The surface that the binder covered on maltose O-acetyltransferase from Planctomycetota was a largely helical patch near the N-terminus of the target sequence, where aliphatic side chains and a tryptophan lay among charged residues. All structures and binding effects described here were predicted by computation, and none was measured.

Target sequence: MTGHRMHKLRRDLWNVAIGHVPSRRVRRAWLKRMLGELADGAFCCMHVQVFDPHNIFLGERSVINASCILDGRGGPLRIAHDVDIGTCSHIWTLEHDPNDATHATRGAGVTIEDHVWIASRVTVLPGVTIGRGAVVAAGAVVTRDVEPLAIVAGAPARPVGRRDNPLTYRLNFRPRFR

Starting minibinder, 64 residues: MSEQEERIFKVMFEKIVKYAAEQKGLSREEAEELVRSRLEKFKGKSSSPLEVLILVAFELLEER

Backbone model:
């Protein structure tokens, strides 16, 4: 009841104004109240747009870079710890069924496991799981699950290599951008 | 305040007033009066009208 109105206002004010404020502190304070979860050290850079943010869960130290889209409408968007999502990347949980005569929507959640690095201008489709430590190259369109430590590229994304990283790092935001 | 900031302010103000009216069981006019009162309360916290309105939004969303 009041929860629905509160969620709507939080989303609307973020998308219209607060998500564009250069203060990381202000954006993080709002995110903490708006997202289903905002864990310690996690944040969004400027100009991130959200859909159904109460169904979006952002784990420790994970960073959503500028101008991303995060969609929780079709199912939960779960982003684990130490995930780095590059600028202008779009993560969708809702789409339309191309074979439905009424253009009906269909949805499925997305899971992004820890230490995943998604580069810039990536599109992730509903229902995808991106495994621990995977790398998604710039411009890729991820239509299917990605195995842990895989490096995928292209549209549709295909494996092009394997990551050789012990995944012991902890993200620590150091850019001077807001 | 820039023309773009004025448009954003107007959109935010309308959404905040609508929320306040529904949350507190107020008429539209009563809710507007409440929000304007809160803007006066925070006026000295920032020279930016938009930032003051954001503070009002934070306060209203924390109330039960």
């Amino acid at each position: 009841m009041t929860g629905h109105r509160m969620h709507k206002l939080r989303r609307d004010l973020w998308n219209v104004a607060i998500g564009h404020v250069p203060s990381r502190r202000v954006r993080r304070a709002w995110l903490k109240r708006m997202l289903g979860e905002l864990a310690d050290g996690a944040f969004c850079c400027m100009h991130v747009q959200v859909f159904d943010p109460h169904n979006i869960f952002l784990g420790e130290r994970s960073v959503i870079n500028a101008s991303c889209i995060l969609d929780g409408r079709g199912g939960p968007l779960r982003i684990a710890h130490d995930v780095d999502i590059g600028t202008c990347s779009h993560i969708w949980t809702l789409e339309h069924d191309p074979n439905d005569a009424t253009h009906a929507t269909r949805g499925a959640g997305v899971t992004i496991e820890d230490h995943v690095w998604i580069a810039s201008r990536v599109t992730v489709l509903p229902g995808v799981t991106i495994g621990r430590g995977a790398v998604v190259a710039a411009g890729a369109v991820v239509t299917r699950d990605v195995e842990p430590l895989a490096i995928v590229a292209g549209a549709p994304a295909r494996p092009v290599g394997r990551r050789d990283n012990p995944l012991t790092y902890r993200l620590n935001f150091r850019p001077r951008f807001r | 305040m820039s023309e773009q900031e004025e448009r954003i302010f107007k959109v935010m103000f309308e959404k905040i007033v609508k929320y306040a009216a529904e949350q507190k069981g107020l008429s539209r006019e009563e809710a507007e009066e409440l929000v304007r009162s809160r803007l006066e309360k925070f006026k000295g916290k920032s020279s930016s009208p938009l930032e003051v309105l954001i503070l009002v939004a934070f306060e209203l969303l924390e109330e039960r």

On the binder's first helix, Ile8, Val11, Met12, Lys15 and Ile16 lay along the target from Asp12 to Ala17, while the binder's Tyr19 and Glu22 sat near target Arg5. The third helix set Ile54 against target Ile18 and grouped Ala57, Phe58, Leu61 and Glu62 around target Trp30 and Arg33. Each trial was compared with the best design up to that point, called the parent.

## Trial 1: Y19M and E22D

Where Y19M and E22D were made, predicted affinity dropped sharply. In the parent, Tyr19 had rested on target Arg5, Met6 and Leu9, and Glu22 had formed a salt bridge with that arginine. The variant could not be placed reliably on the target, and the effects of removing the ring and shortening the acid could not be separated.

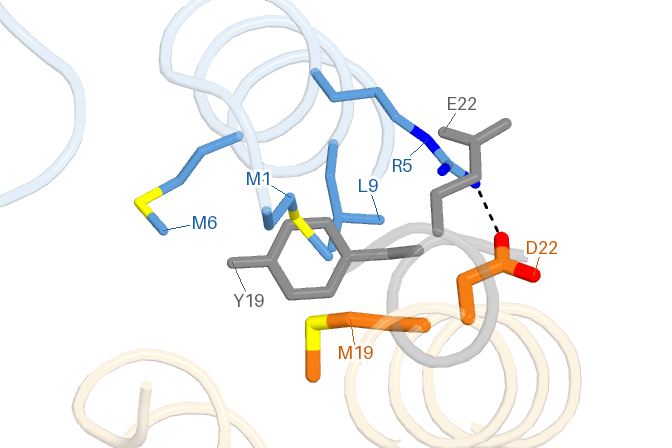
Y19M and E22D beside target Arg5, Met6 and Leu9, with old side chains gray, new ones orange and target residues blue. Throughout, dashed lines are the polar contacts of just the one model drawn; the text follows the consensus of the predictions, so the two can differ.

## Trial 2: Y19V and F58M

Computed affinity following Y19V and F58M turned out much lower. Each contacting helix lost an aromatic ring, including that of Phe58, which had lain against target Ala29, Trp30 and Arg33. No dependable complex emerged, perhaps because the smaller side chains covered too little surface.

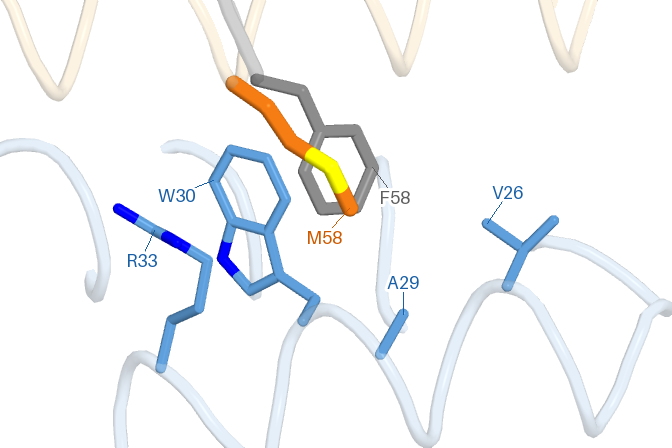
F58M beside target Val26, Ala29, Trp30 and Arg33.

## Trial 3: E62D

For E62D, predicted binding showed no clear shift in either direction. Aspartate is one methylene shorter than glutamate, yet it kept the salt bridge to target Arg33, suggesting that either acid could reach. The parent was retained.

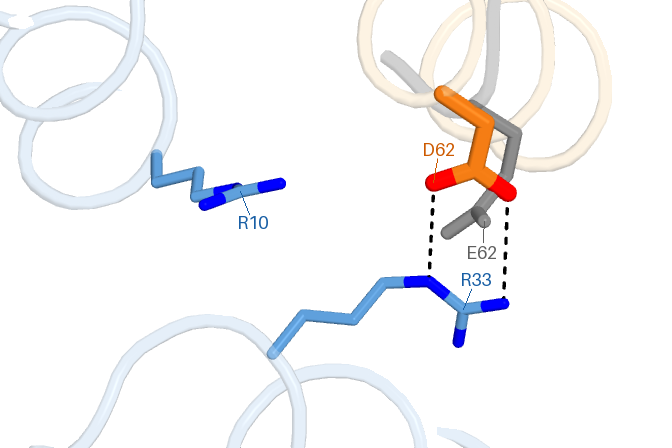
E62D beside target Arg10 and Arg33.

## Trial 4: L61A

With L61A, the modelled affinity fell steeply. The binder's Leu61 had nestled among target Met6, Leu9, Arg10 and Trp30, and the variant had no well-defined binding position. A lone methyl group was probably too small to fill this space.

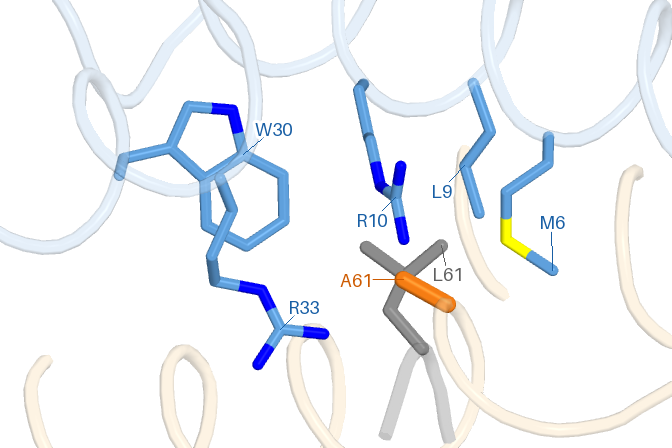
L61A among target Met6, Leu9, Arg10 and Trp30.

## Trial 5: I16V and E22T

A binder carrying I16V and E22T was expected to lose much of its affinity. Ile16 had touched target Leu13, and Glu22 had paired with target Arg5. The edits trimmed a hydrophobic side chain and removed a charge, but without a trustworthy structure neither could be singled out.

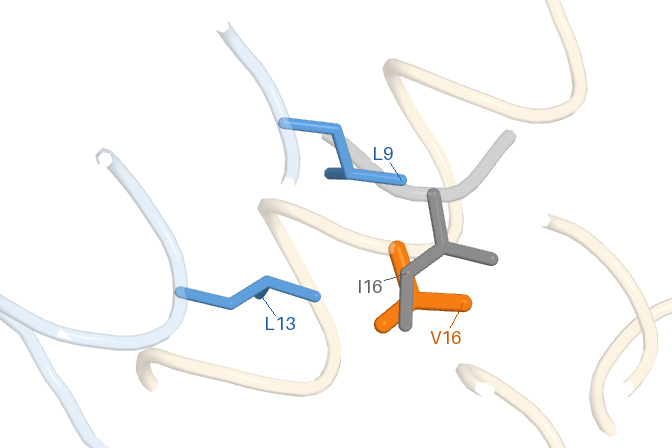
I16V beside target Leu9 and Leu13.

## Trial 6: M12E

The model suggested that M12E left affinity far lower than before. The binder's Met12 had lain on target Leu13 and Ala17, and the variant found no convincing fit. Burying a carboxylate against these nonpolar residues would presumably have stripped it of water without supplying a charged partner.

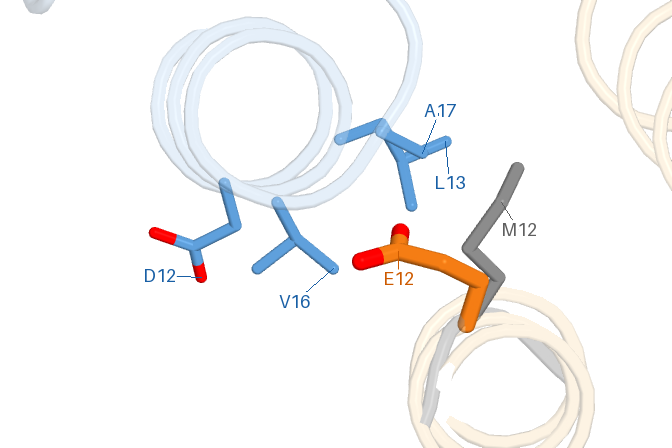
M12E, laid onto the parent's pose, near target Asp12, Leu13, Val16 and Ala17.

## Trial 7: E22D and F58M

Where E22D and F58M were combined, predicted affinity declined. Asp22 still paired with target Arg5, and Met58 still met target Ala29, Trp30 and Arg33. Elsewhere, the binder's Leu50 gained contact with target Val21, while its Lys15 lost a salt bridge to target Asp12, a possible source of the decline. Both edits had fared worse alongside replacements of Tyr19, which hinted that the ring there mattered.

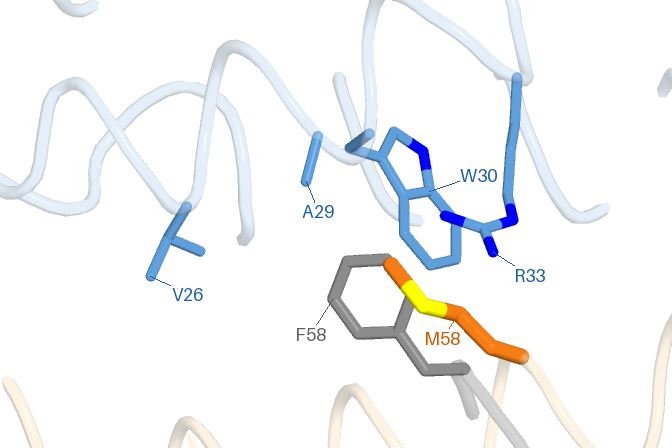
F58M with target Val26, Ala29, Trp30 and Arg33.

## Trial 8: Q23H and L61Q

Modelled affinity following Q23H and L61Q proved far lower. Gln23 had only grazed target Thr2, whereas Leu61 had been closely surrounded. A polar amide beside target Met6 and Trp30 seemed the likelier cause, although the variant's placement was too uncertain to show this.

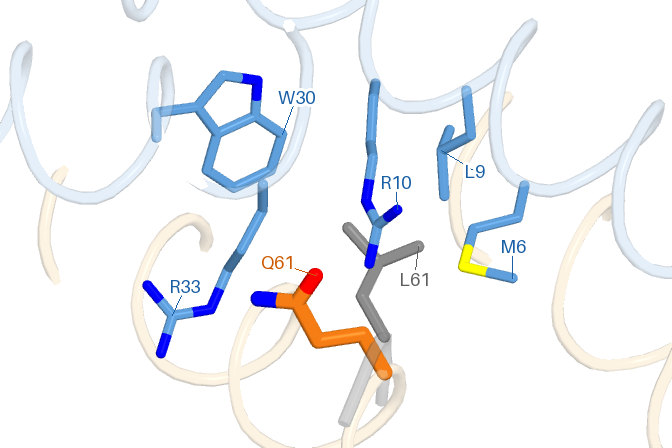
L61Q, laid onto the parent's pose, near target Met6, Leu9, Arg10 and Trp30.

## Trial 9: E22D and L61F

For E22D and L61F, the direction of predicted binding was steeply downward. No reliable bound arrangement was found. Since Asp22 had reached target Arg5 in trial 7, suspicion fell on the rigid phenyl ring, which may have been too bulky for the space beside target Trp30.

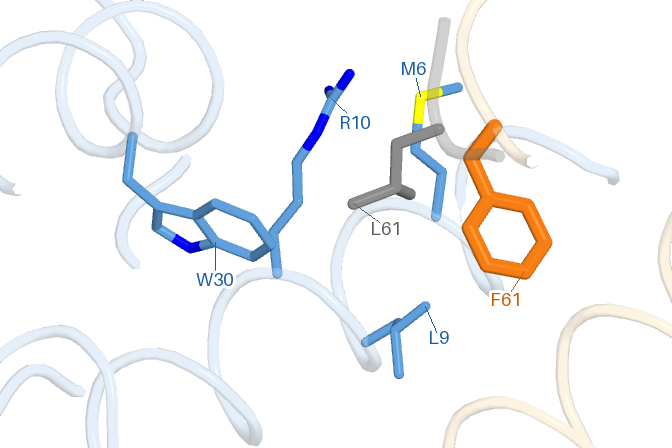
L61F among target Met6, Leu9, Arg10 and Trp30.

## Trial 10: I8R

With I8R, the computed affinity rose markedly. The binder's Ile8 had contacted target Ala17; arginine kept that contact and extended to target His20, lying against it and forming a hydrogen bond. Its long aliphatic stem and polar tip apparently suited this edge of the patch. Binder Leu50 also gained contact with target Val21, while Tyr19 and Leu61 lost their packing against target Arg5 and Arg10, respectively. I8R was carried forward.

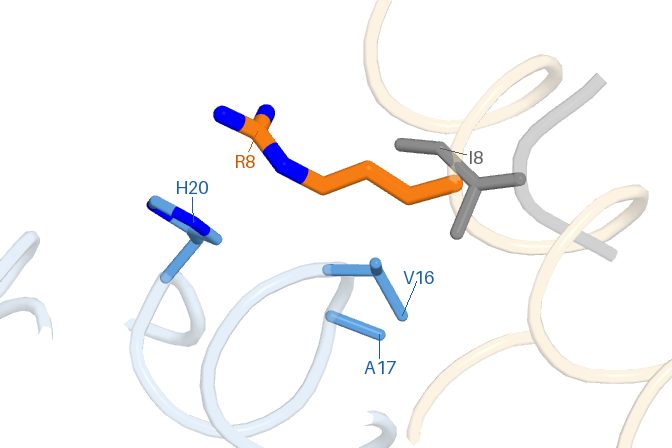
I8R beside target Val16, Ala17 and His20.

## Trial 11: K15L and E62D

Given K15L and E62D, the binder was expected to hold the target much more weakly. Leu15 touched target Asp12, Leu13 and Val16, as lysine had, but could not form the salt bridge to the aspartate. Because Asp62 still paired with target Arg33 and had been harmless alone, the lost lysine was the probable cause.

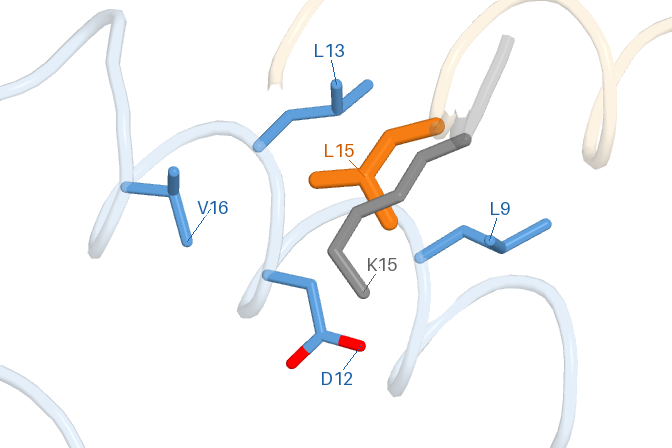
K15L beside target Asp12, Leu13 and Val16.

## Trial 12: K15E and Q23R

The model suggested that K15E and Q23R left affinity lower. Glu15 kept only the contact with target Leu13, plausibly because target Asp12 repelled it. Gln23 had brushed target Arg5, and Arg23 found no lasting partner. The contacts did not explain why this pair cost less than the preceding one.

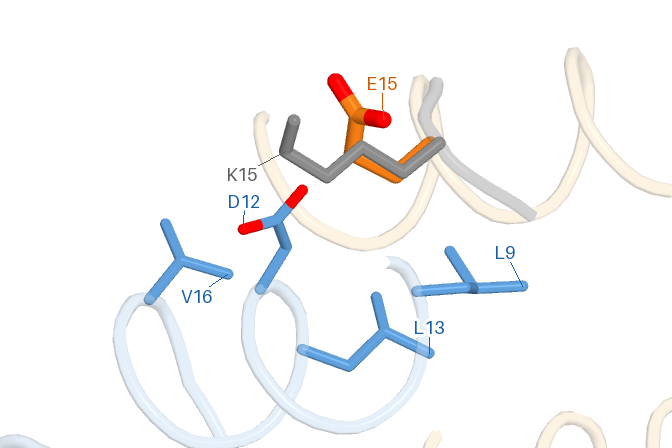
K15E beside target Asp12, Leu13 and Val16.

## Trial 13: L61V and E62D

Where L61V and E62D were made, predicted affinity climbed. Val61 stayed against target Met6 and Trp30 but no longer reached Leu9, and Asp62 kept the bridge to target Arg33. Among other shifts, binder Tyr19 regained target Arg5, while binder Lys15, Leu50 and Ile54 lost some packing. These contacts offered no clear reason for the gain, though valine evidently fitted the site. Both edits entered the parent.

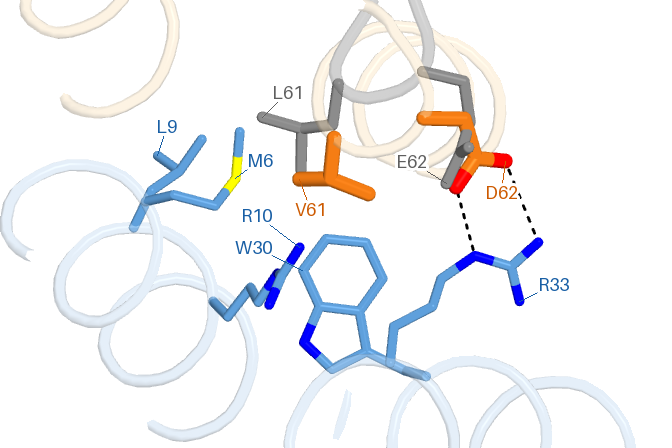
L61V and E62D near target Met6, Leu9, Trp30 and Arg33.

## Trial 14: K10D and K15L

Computed affinity following K10D and K15L turned out much lower. Binder position 10 made no persistent target contact before or after, whereas Leu15 again gave up the salt bridge to target Asp12, and this time the contact with target Val16. The binder's Arg8 and Tyr19 also slipped off target Ala17 and Arg5, respectively. The result pointed again to Lys15, without isolating it.

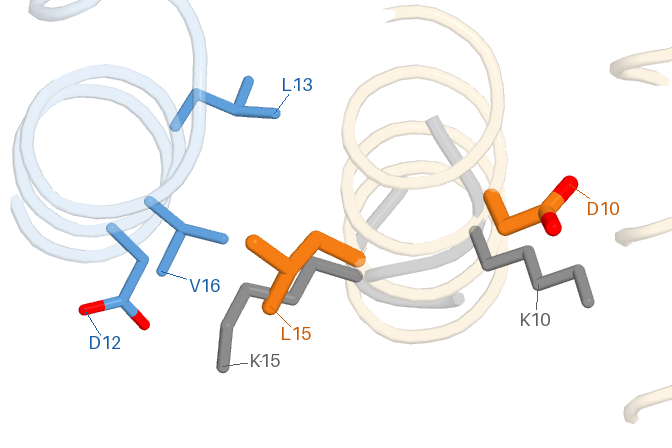
K15L and K10D with target Asp12, Leu13 and Val16.

## Trial 15: Y19F and L60V

For Y19F and L60V, predicted binding moved upward. Phe19 covered target Arg5, Met6 and Leu9 just as tyrosine had, while position 60 went from skimming target Met6 to skimming both Met6 and Leu9. A ring without a hydroxyl may have better suited this largely nonpolar spot, but neither edit was tested alone. Both were carried forward.

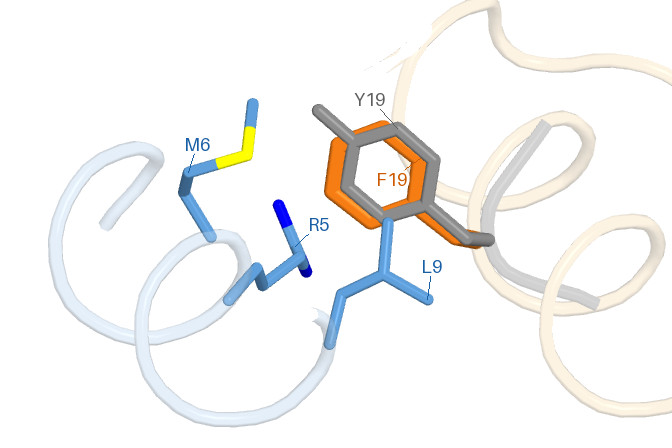
Y19F beside target Arg5, Met6 and Leu9.

## Trial 16: M12A and I16L

With M12A and I16L, the modelled affinity stayed about where it was. The binder's Met12 had pressed against target Leu13, Ala17 and Ile18, whereas alanine made only glancing contact. Leucine at binder position 16 kept target Leu13 and added target Leu9, possibly offsetting the loss. The parent was unchanged.

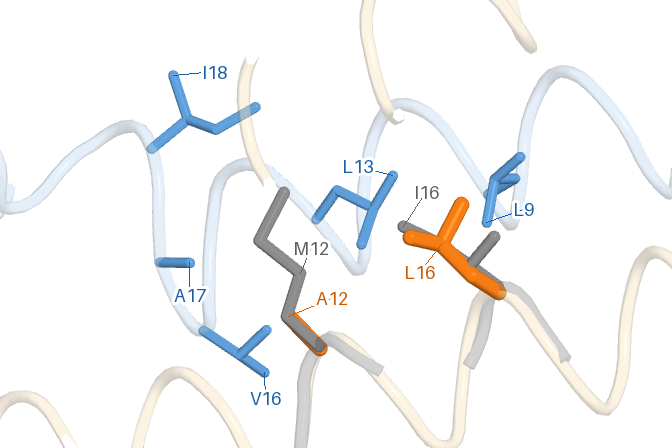
M12A and I16L near target Leu9, Leu13, Ala17 and Ile18.

## Trial 17: M12L and F19Y

A binder bearing M12L and F19Y was predicted to have far weaker affinity. Leu12 retained target Leu13 and Ala17 but missed Ile18, and the restored Tyr19 lost contact with target Arg5. Binder Lys15 no longer sat near the like charge of target Lys8, but any relief was apparently outweighed. Leucine's shorter reach and the returning hydroxyl may both have contributed.

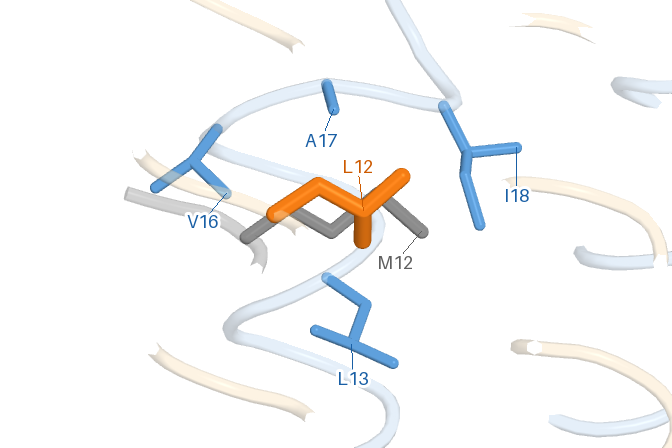
M12L beside target Leu13, Val16, Ala17 and Ile18.

## Trial 18: M12A

The model suggested that M12A alone left affinity far below the parent's. Alanine scarcely reached target Leu13, Val16 and Ala17, and lost Ile18 altogether. This variant differed from that of trial 16 only in lacking I16L, so that edit had compensated, probably through its added packing against target Leu9.

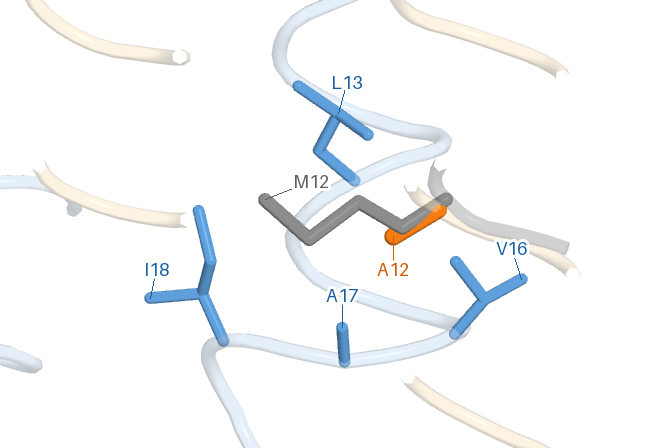
M12A beside target Leu13, Val16, Ala17 and Ile18.

## The resulting design

The best design came from trial 15 and carried I8R, Y19F, L60V, L61V and E62D. Its interface was modelled with confidence, and its predicted binding was far better than that of the starting design.

Final sequence: MSEQEERRFKVMFEKIVKFAAEQKGLSREEAEELVRSRLEKFKGKSSSPLEVLILVAFEVVDER

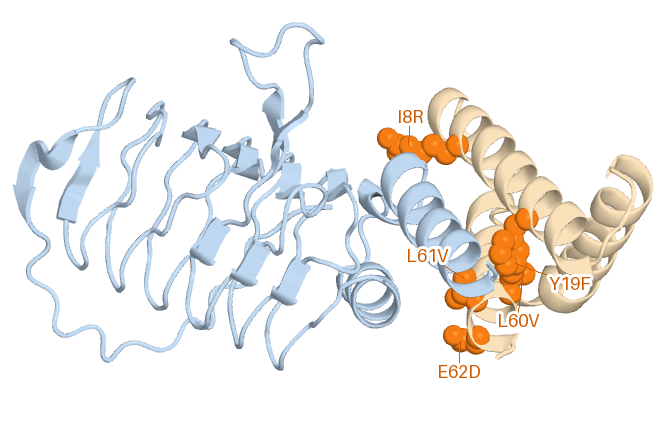
The whole final complex, with the target pale blue, the binder pale orange and side chains that differ from the start as orange spheres.

Overall, the predictions favored a closely fitted hydrophobic centre. At binder position 12 this meant a long, flexible methionine reaching target Leu13, Ala17 and Ile18, with alanine tolerated only alongside leucine at position 16. Position 19 did best with an aromatic ring over target Arg5, Met6 and Leu9, and position 61 with valine or leucine against target Met6 and Trp30. The best design also kept Phe58 beside that tryptophan, along with Val11, Ile54 and Ala57, which were never varied.

Around this centre, the predictions favored complementary polar groups. Arginine at binder position 8, reaching target His20, gave the clearest single gain, although its hydrogen bond was not evident in the final complex. Lysine at 15 paired with target Asp12, glutamate at 22 with target Arg5, and either acid at 62 with target Arg33. The predictions argued most directly against an acid or an uncompensated alanine at 12 and alanine at 61. On the weaker evidence of paired edits, they also argued against glutamine or phenylalanine at 61, removing the ring at 19 and replacing the lysine at 15.